Mutating a nanobody against ribosomal protein L29

The target is 50S ribosomal protein L29 from Flavobacteriales, or possibly one domain of it: MAQSLTTKKEEFDFIKGDFAAEDAQEIIRHLFTKKISFHELKSFSAQIQFGKSDQDSLDRIKILKNRMSAIEKEILIAKEQSKTVRLSSKIYIELI

The starting binder is a nanobody (VHH), numbered sequentially along its chain: EVQLVESGGGLVQAGGSLRLSCVASGITTDVDGMAWYRQPPGNERDWVATIGVLFTMYADSVKGRFTVSRDNAKNTLYLQMNSLEPEDTATYYCWDLFRDIWGQGTLVTVSS

Computed backbone of the complex, before any changes:
């Protein structure tokens, strides 16, 4: 008799709404800046303690900066066209 | 191509103040990780202060006396140094975390 694998995957809305361009910009910049700061701190701590760069953290910062810039360009287009921005993001949690 | 140029060093008496500048040539973003290091004569380069997008950090030896800040419109990093001591005598360098590049340094001499 095969055991049924029941994994509880919880899903929570993180961002869900229609926003004016200026509000969407603020939300996006805040979120990405916080993530970038996390990786900055990790990389500086490694450099100060060990004299070694944390290449994974540096790579992640680059990705985050590029992604933020790309999203901001989309929001600017919405602002120029007087359109509302729909943002949606979810957090999935699974204990493994 | 990005280059870092430090300035503002010089001779100052103990207890005095100096403000160092590090101008970045090229385009930088609002999100930058930069630091100040110093190399005392005959010694290794020591970390002084770090500025990230949401934080600053300081070496214990300079806490409360030095302040790191930046002006993104001018692509400039600053180090305000107050209550200077002879032990602060060093060549001061700025460092860009992202590009792993250093400036040429600016000499600070603190006399008794």
């Amino acid at each position: 008799m095969a055991q049924s694998l029941t994994t509880k995957k919880e899903e929570f809305d993180f961002i869900k709404g229609d926003f004016a361009a200026e509000d969407a910009q603020e939300i996006i910049r805040h979120l990405f800046t916080k993530k970038i700061s996390f990786h900055e701190l990790k990389s500086f701590s490694a450099q100060i303690q060990f004299g070694k760069s944390d290449q994974d953290s540096l790579d992640r910062i680059k990705i985050l900066k590029n992604r933020m810039s790309a999203i901001e360009k989309e929001i600017l287009i919405a602002k120029e066209q007087s359109k509302t921005v729909r943002l949606s993001s979810k957090i999935y949690i699974e204990l493994i | 191509e990005v280059q870092l140029v430090e300035s503002g060093g010089g001779l100052v008496q103990a207890g005095g103040s100096l403000r160092l500048s590090c101008v970045a040539s090229g385009i930088t973003t609002d999100v930058d990780g930069m630091a100040w290091y110093r190399q005392p004569p005959g010694n290794e380069r020591d970390w002084v202060a770090t500025i990230g997008v949401l934080f600053t950090m300081y070496a214990d030896s300079v806490k409360g006396r030095f302040t790191v800040s930046r002006d993104n419109a001018k692509n400039t990093l600053y180090l305000q140094m107050n209550s200077l001591e002879p032990e602060d005598t060093a060549t001061y360098y700025c460092w860009d975390l992202f590009r792993d590049i250093w400036g040429q340094g600016t000499l600070v001499t603190v006399s008794s």

The site is helical. Target residues T33, K34, S37 and E40 form a polar patch, L41, F44 and I48 a hydrophobic one, and L58, I61, K62 and K65 a mixed flank. All structures and outcomes here come from computational prediction and assessment of the interface, not from measurement. Each round is built on and compared with the working design, the best so far.

The first round makes V31L in CDR1, where the binder's valine has no lasting contact with the target. The mutation is predicted to be neutral. Leucine makes no lasting contact either, so its extra bulk probably goes unused.

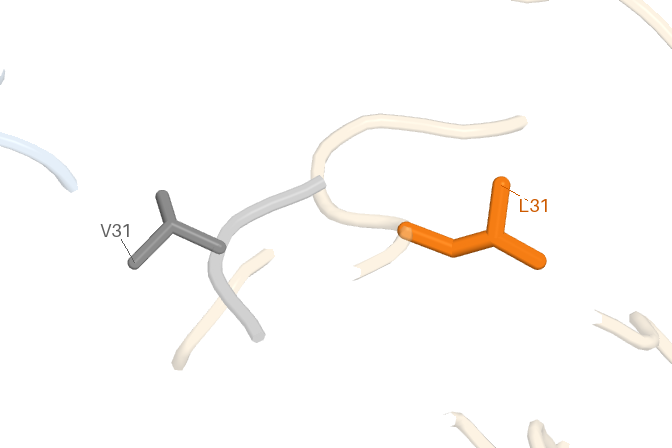
V31L, with the old binder laid onto the new pose, the old side chain gray and the new one orange; no target residue (blue in other close-ups) is near enough to draw. Only one of the repeated predictions is pictured each time, with dashes for its possible hydrogen bonds; the discussion ignores those that don't recur across predictions.

Next come T50V and G52R in CDR2 and F98L in CDR3. T50 rests on target F44, G52 grazes E40, and F98 lies against I61, K62 and K65. The variant ranks far lower and cannot be placed reliably on the target. Arginine may not fit where glycine sat, but the three effects cannot be separated.

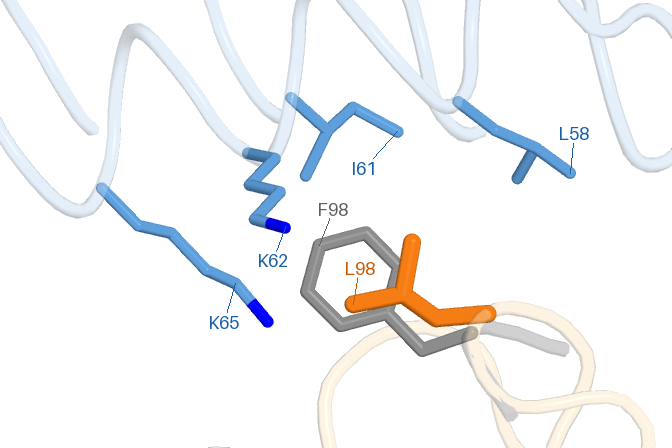
F98L laid onto the earlier design's pose, with target L58, I61, K62 and K65.

V53A shortens a CDR2 residue that touches target T33, S37 and E40 and hydrogen bonds to E40 through its backbone. Predicted affinity holds steady. Alanine keeps the backbone bond and the S37 contact, while binder D32 comes close to the like-charged E40. The valine's methyl groups appear dispensable.

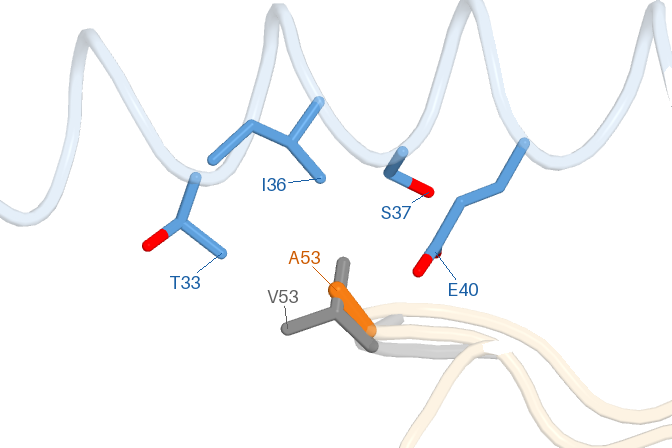
V53A beside target T33, I36, S37 and E40.

L54D replaces a CDR2 leucine lying against target T33, K34 and S37. The ranking is essentially unchanged, and the working design keeps leucine. Aspartate still touches T33, forms a salt bridge with K34 and hydrogen bonds to S37. These bonds may only just repay the cost of stripping water from a charge.

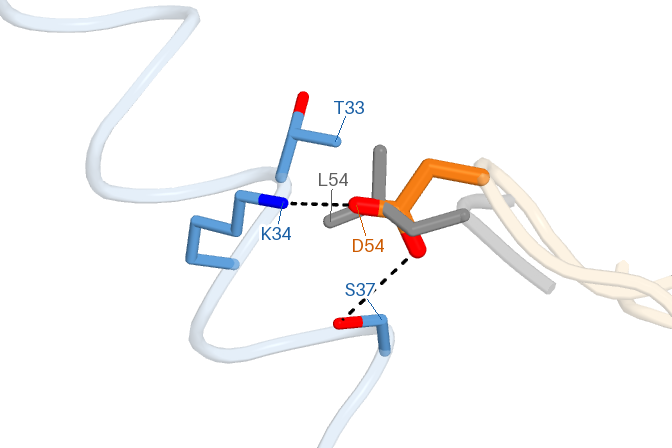
L54D beside target T33, K34 and S37.

V53F puts an aromatic ring in place of the valine that meets target T33, S37 and E40. It is predicted to be strongly deleterious, and no dependable pose emerges. With the backbone held near E40, there is probably too little room for the ring.

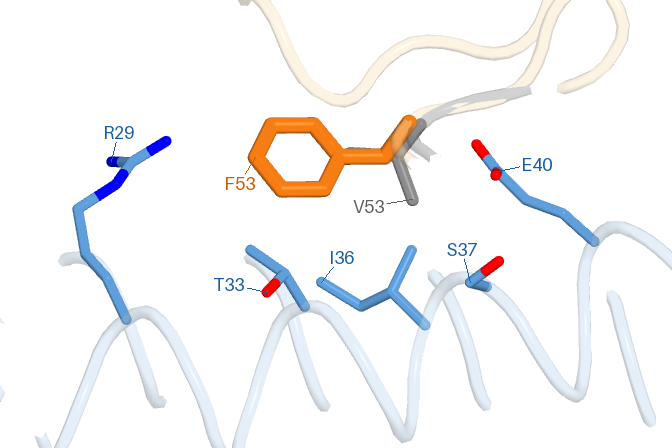
V53F with target R29, T33, I36, S37 and E40.

T29Y, D30K and G33W arrive together in CDR1. Binder T29 has no stable contact, D30 brushes target R29, and the G33 backbone hydrogen bonds to E40. The result is a large predicted loss, with the binder's placement uncertain. Tryptophan could crowd the helix and lysine could repel nearby basic residues, but neither is tested alone.

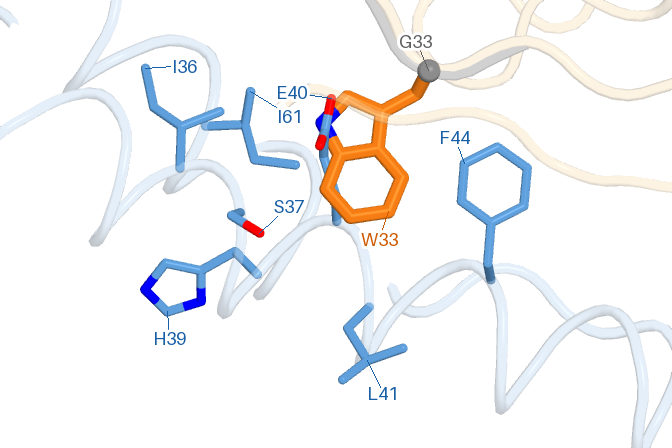
G33W laid onto the earlier design's pose, with target I36, S37, H39, E40, L41, F44 and I61.

V53T swaps a methyl for a hydroxyl on the valine facing target T33, S37 and E40. The predicted effect is neutral. Threonine keeps the T33 contact and the backbone bond, and adds a side-chain hydrogen bond to E40. Small residues seem interchangeable here, and an extra hydrogen bond need not bring a gain.

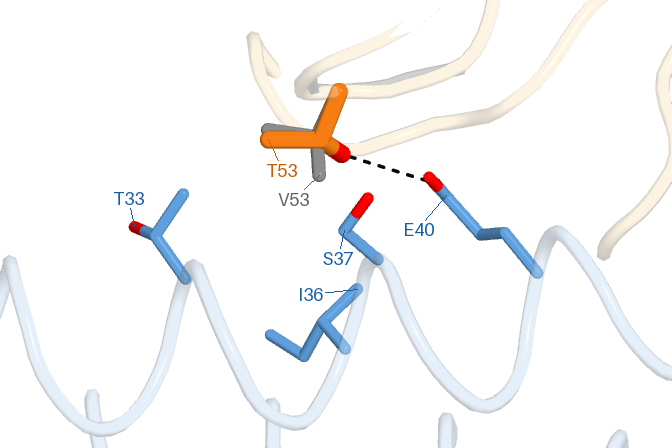
V53T beside target T33, I36, S37 and E40.

The following round pairs V53P, at the backbone link to target E40, with F98R, at the contact with I61, K62 and K65. Together they are predicted to impair binding severely, and the model finds no convincing complex. Proline has no amide hydrogen to donate, and arginine brings positive charge toward lysines, so either could be responsible.

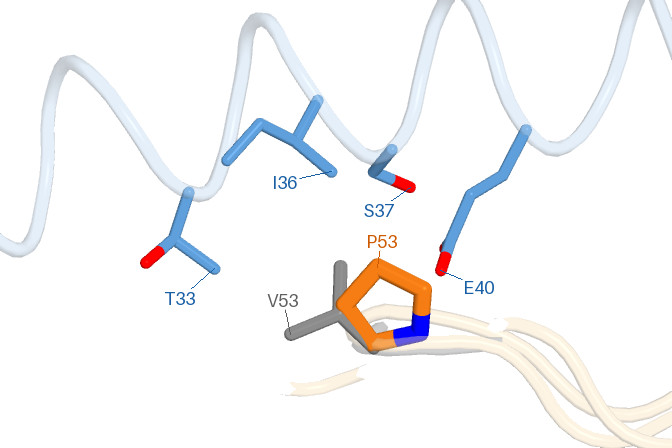
V53P laid onto the earlier design's pose, with target T33, I36, S37 and E40.

L97D changes a CDR3 leucine nestled against target S43, F44 and L58. Predicted affinity falls, and the pose becomes uncertain. A carboxylate is likely a poor substitute in these largely hydrophobic surroundings.

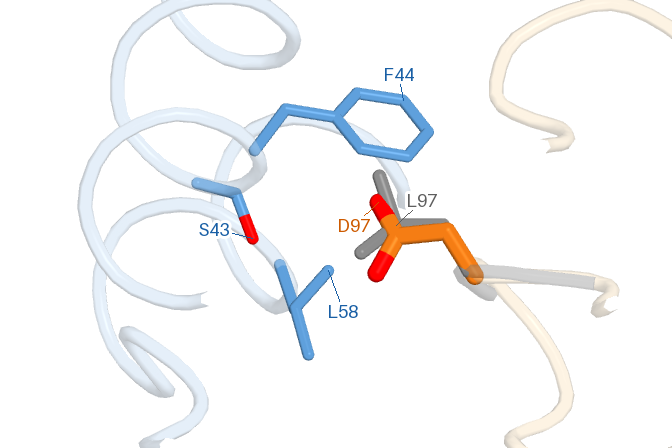
L97D laid onto the earlier design's pose, with target S43, F44 and L58.

T50A trims the CDR2 threonine that rests on target F44. This is predicted to be beneficial, and the variant becomes the working design. Alanine still touches F44, and binder L97 now reaches E40. Removing a branched, polar side chain may let the target's ring settle more comfortably.

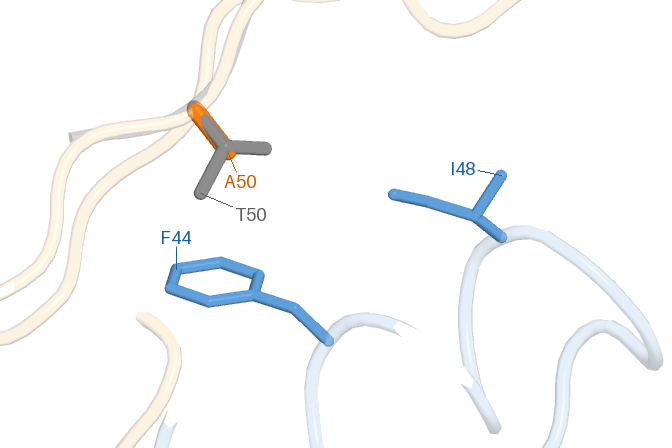
T50A beside target F44 and I48.

G33Y, F55E and F98D alter all three loops. G33 bonds to target E40, F55 covers E40, L41 and F44, and F98 now touches K62. The combination ranks much lower and yields no trustworthy pose. Glutamate at 55 would face both a like charge and a hydrophobic patch, though tyrosine's bulk at 33 or the loss of F98 could also matter.

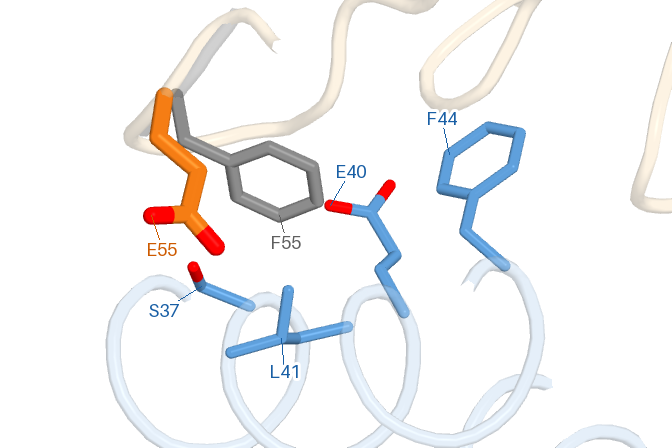
F55E laid onto the earlier design's pose, with target S37, E40, L41 and F44.

L54Q and M57V both fall in CDR2, where L54 meets target T33, K34 and S37, and M57 meets L41. The pair gives a predicted loss. Glutamine hydrogen bonds to T33 and still touches K34, but valine has no steady hold on L41, and the bond from G33 to E40 disappears. Methionine's reach may be useful, although neither mutation is isolated.

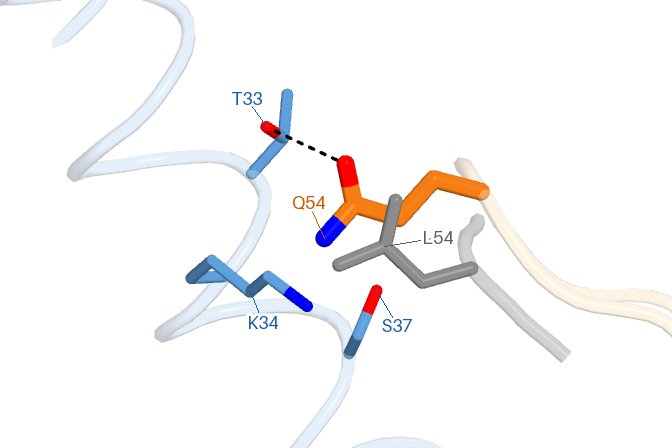
L54Q beside target T33, K34 and S37.

G52Y adds a large side chain where the CDR2 glycine only skims target E40 and F44. Predicted affinity drops sharply, with no reliable placement of the binder. The light contact probably reflects a tight space, or a backbone shape that needs a small residue.

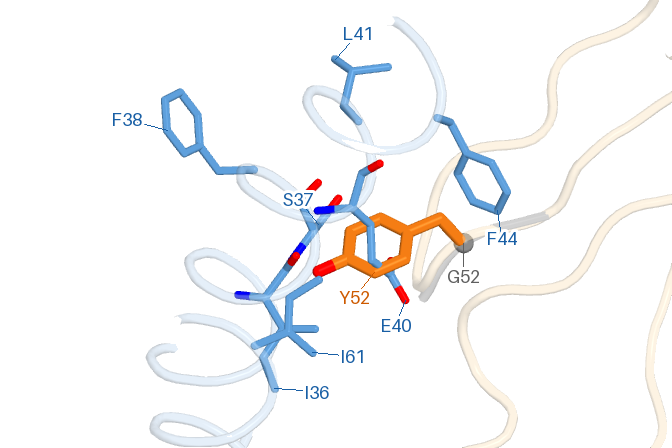
G52Y laid onto the earlier design's pose, with target I36, S37, F38, E40, L41, F44 and I61.

L97F enlarges the leucine that now contacts target E40, S43, F44 and L58. It is predicted to be deleterious. Phenylalanine keeps E40 and F44 but loses S43 and L58, and binder F55 gives up F44 as W47 and M57 move onto it. Taken with L97D, this suggests that the position needs leucine's shape as well as its hydrophobicity.

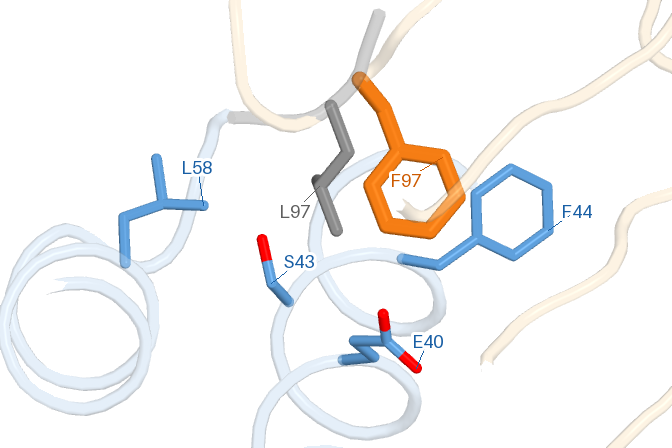
L97F beside target E40, S43, F44 and L58.

G52S, V53K and F98Y are tried together. G52 skims target E40 and F44, V53 meets T33, S37 and E40, and F98 touches K62. The variant ranks lower. Serine and tyrosine each hydrogen bond to E40, but the backbone bonds from positions 33 and 53 are lost, lysine only brushes T33, and binder D32 approaches E40. The new bonds may not make up for the displaced ones.

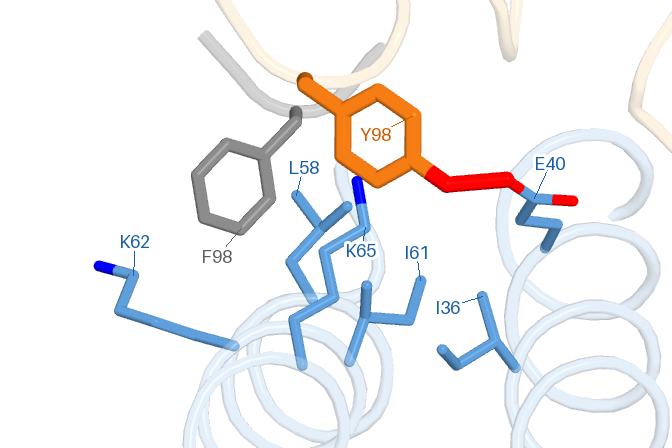
F98Y with target I36, E40, L58, I61, K62 and K65.

G33S is combined with L54D, changing the glycine bonded to target E40 and the leucine against T33, K34 and S37. The pair is predicted to improve binding greatly, and both mutations enter the working design. Serine hydrogen bonds to E40 and touches F44, while aspartate again pairs with K34 and S37. L54D alone was neutral before T50A, so the gain may come from serine or from the mutations working together.

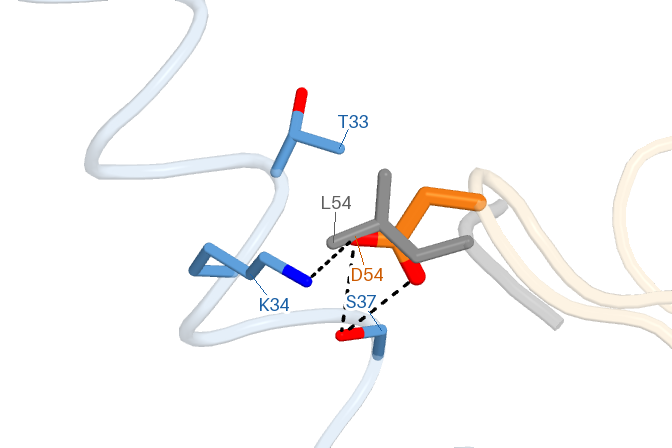
L54D beside target T33, K34 and S37.

T29A, V53A and F98L follow. Binder T29 has no stable contact, V53 now touches target T33, I36, S37 and E40, and F98 lies on L58 and I61. Predicted affinity rises, and all three are carried forward. A29 stays clear of the target, A53 retains only the backbone bond to E40, and L98 keeps L58 and I61. These contacts do not explain the gain, and no single mutation can claim it.

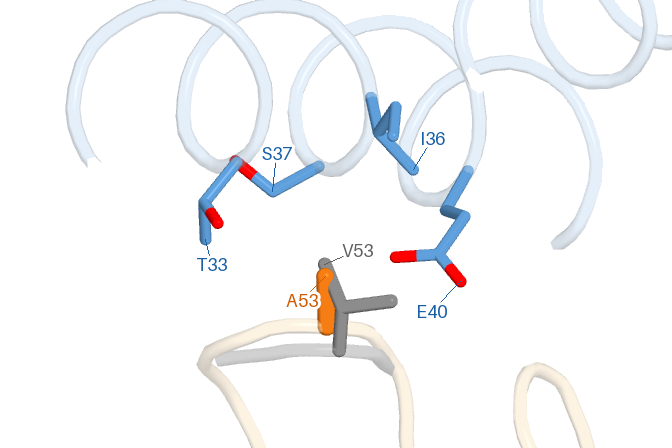
V53A beside target T33, I36, S37 and E40.

Another round combines I51L, F55Y and L98E. I51 grazes target F44, F55 spans S37, E40, L41 and F44, and L98 rests on L58 and I61. The predicted loss is large. L51 has no steady contact, and Y55 hydrogen bonds to E40 but leaves L41 and F44. E98 forms a salt bridge with K65, while binder D30 loses its own bridge to that lysine. Trading hydrophobic contact for polar bonds is a plausible cause.

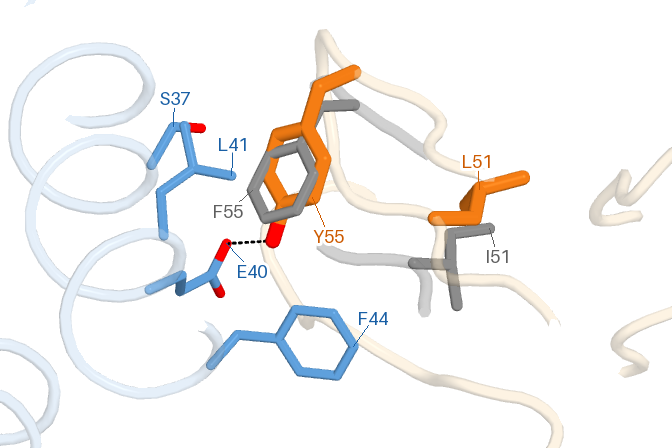
F55Y and I51L with target S37, E40, L41 and F44.

The best design carries T29A, G33S, T50A, V53A, L54D and F98L, ranks far higher than the start, and has a confidently predicted interface: EVQLVESGGGLVQAGGSLRLSCVASGITADVDSMAWYRQPPGNERDWVAAIGADFTMYADSVKGRFTVSRDNAKNTLYLQMNSLEPEDTATYYCWDLLRDIWGQGTLVTVSS

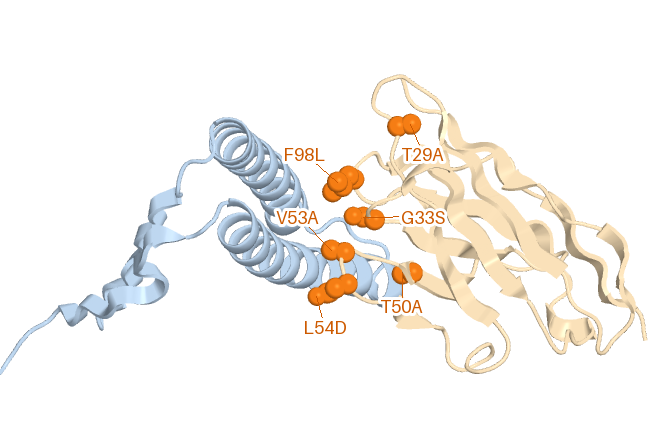
The final complex, with the target pale blue, the binder pale orange, and side chains that differ from the start as orange spheres.

The predictions favor a binder that covers the target's hydrophobic surface with well-fitted side chains. Binder A50, F55, W95 and L97 surround target F44, with F55 and M57 on L41, framework W47 on I48, and L98 on L58 and I61. Alanine is preferred to threonine at 50, and leucine to aspartate or phenylalanine at 97.

At the polar patch, they favor small residues near target E40, with serine at binder position 33, glycine at 52, and a backbone hydrogen bond from 53. Acidic residues suit the target's lysines in the final model, where D54 pairs with K34, and D30 and D32 with K65. They weigh against aromatic bulk at 52 and 53 and, less directly because those mutations came in groups, against bulk at 33, polar replacements for F55, and charge at 98.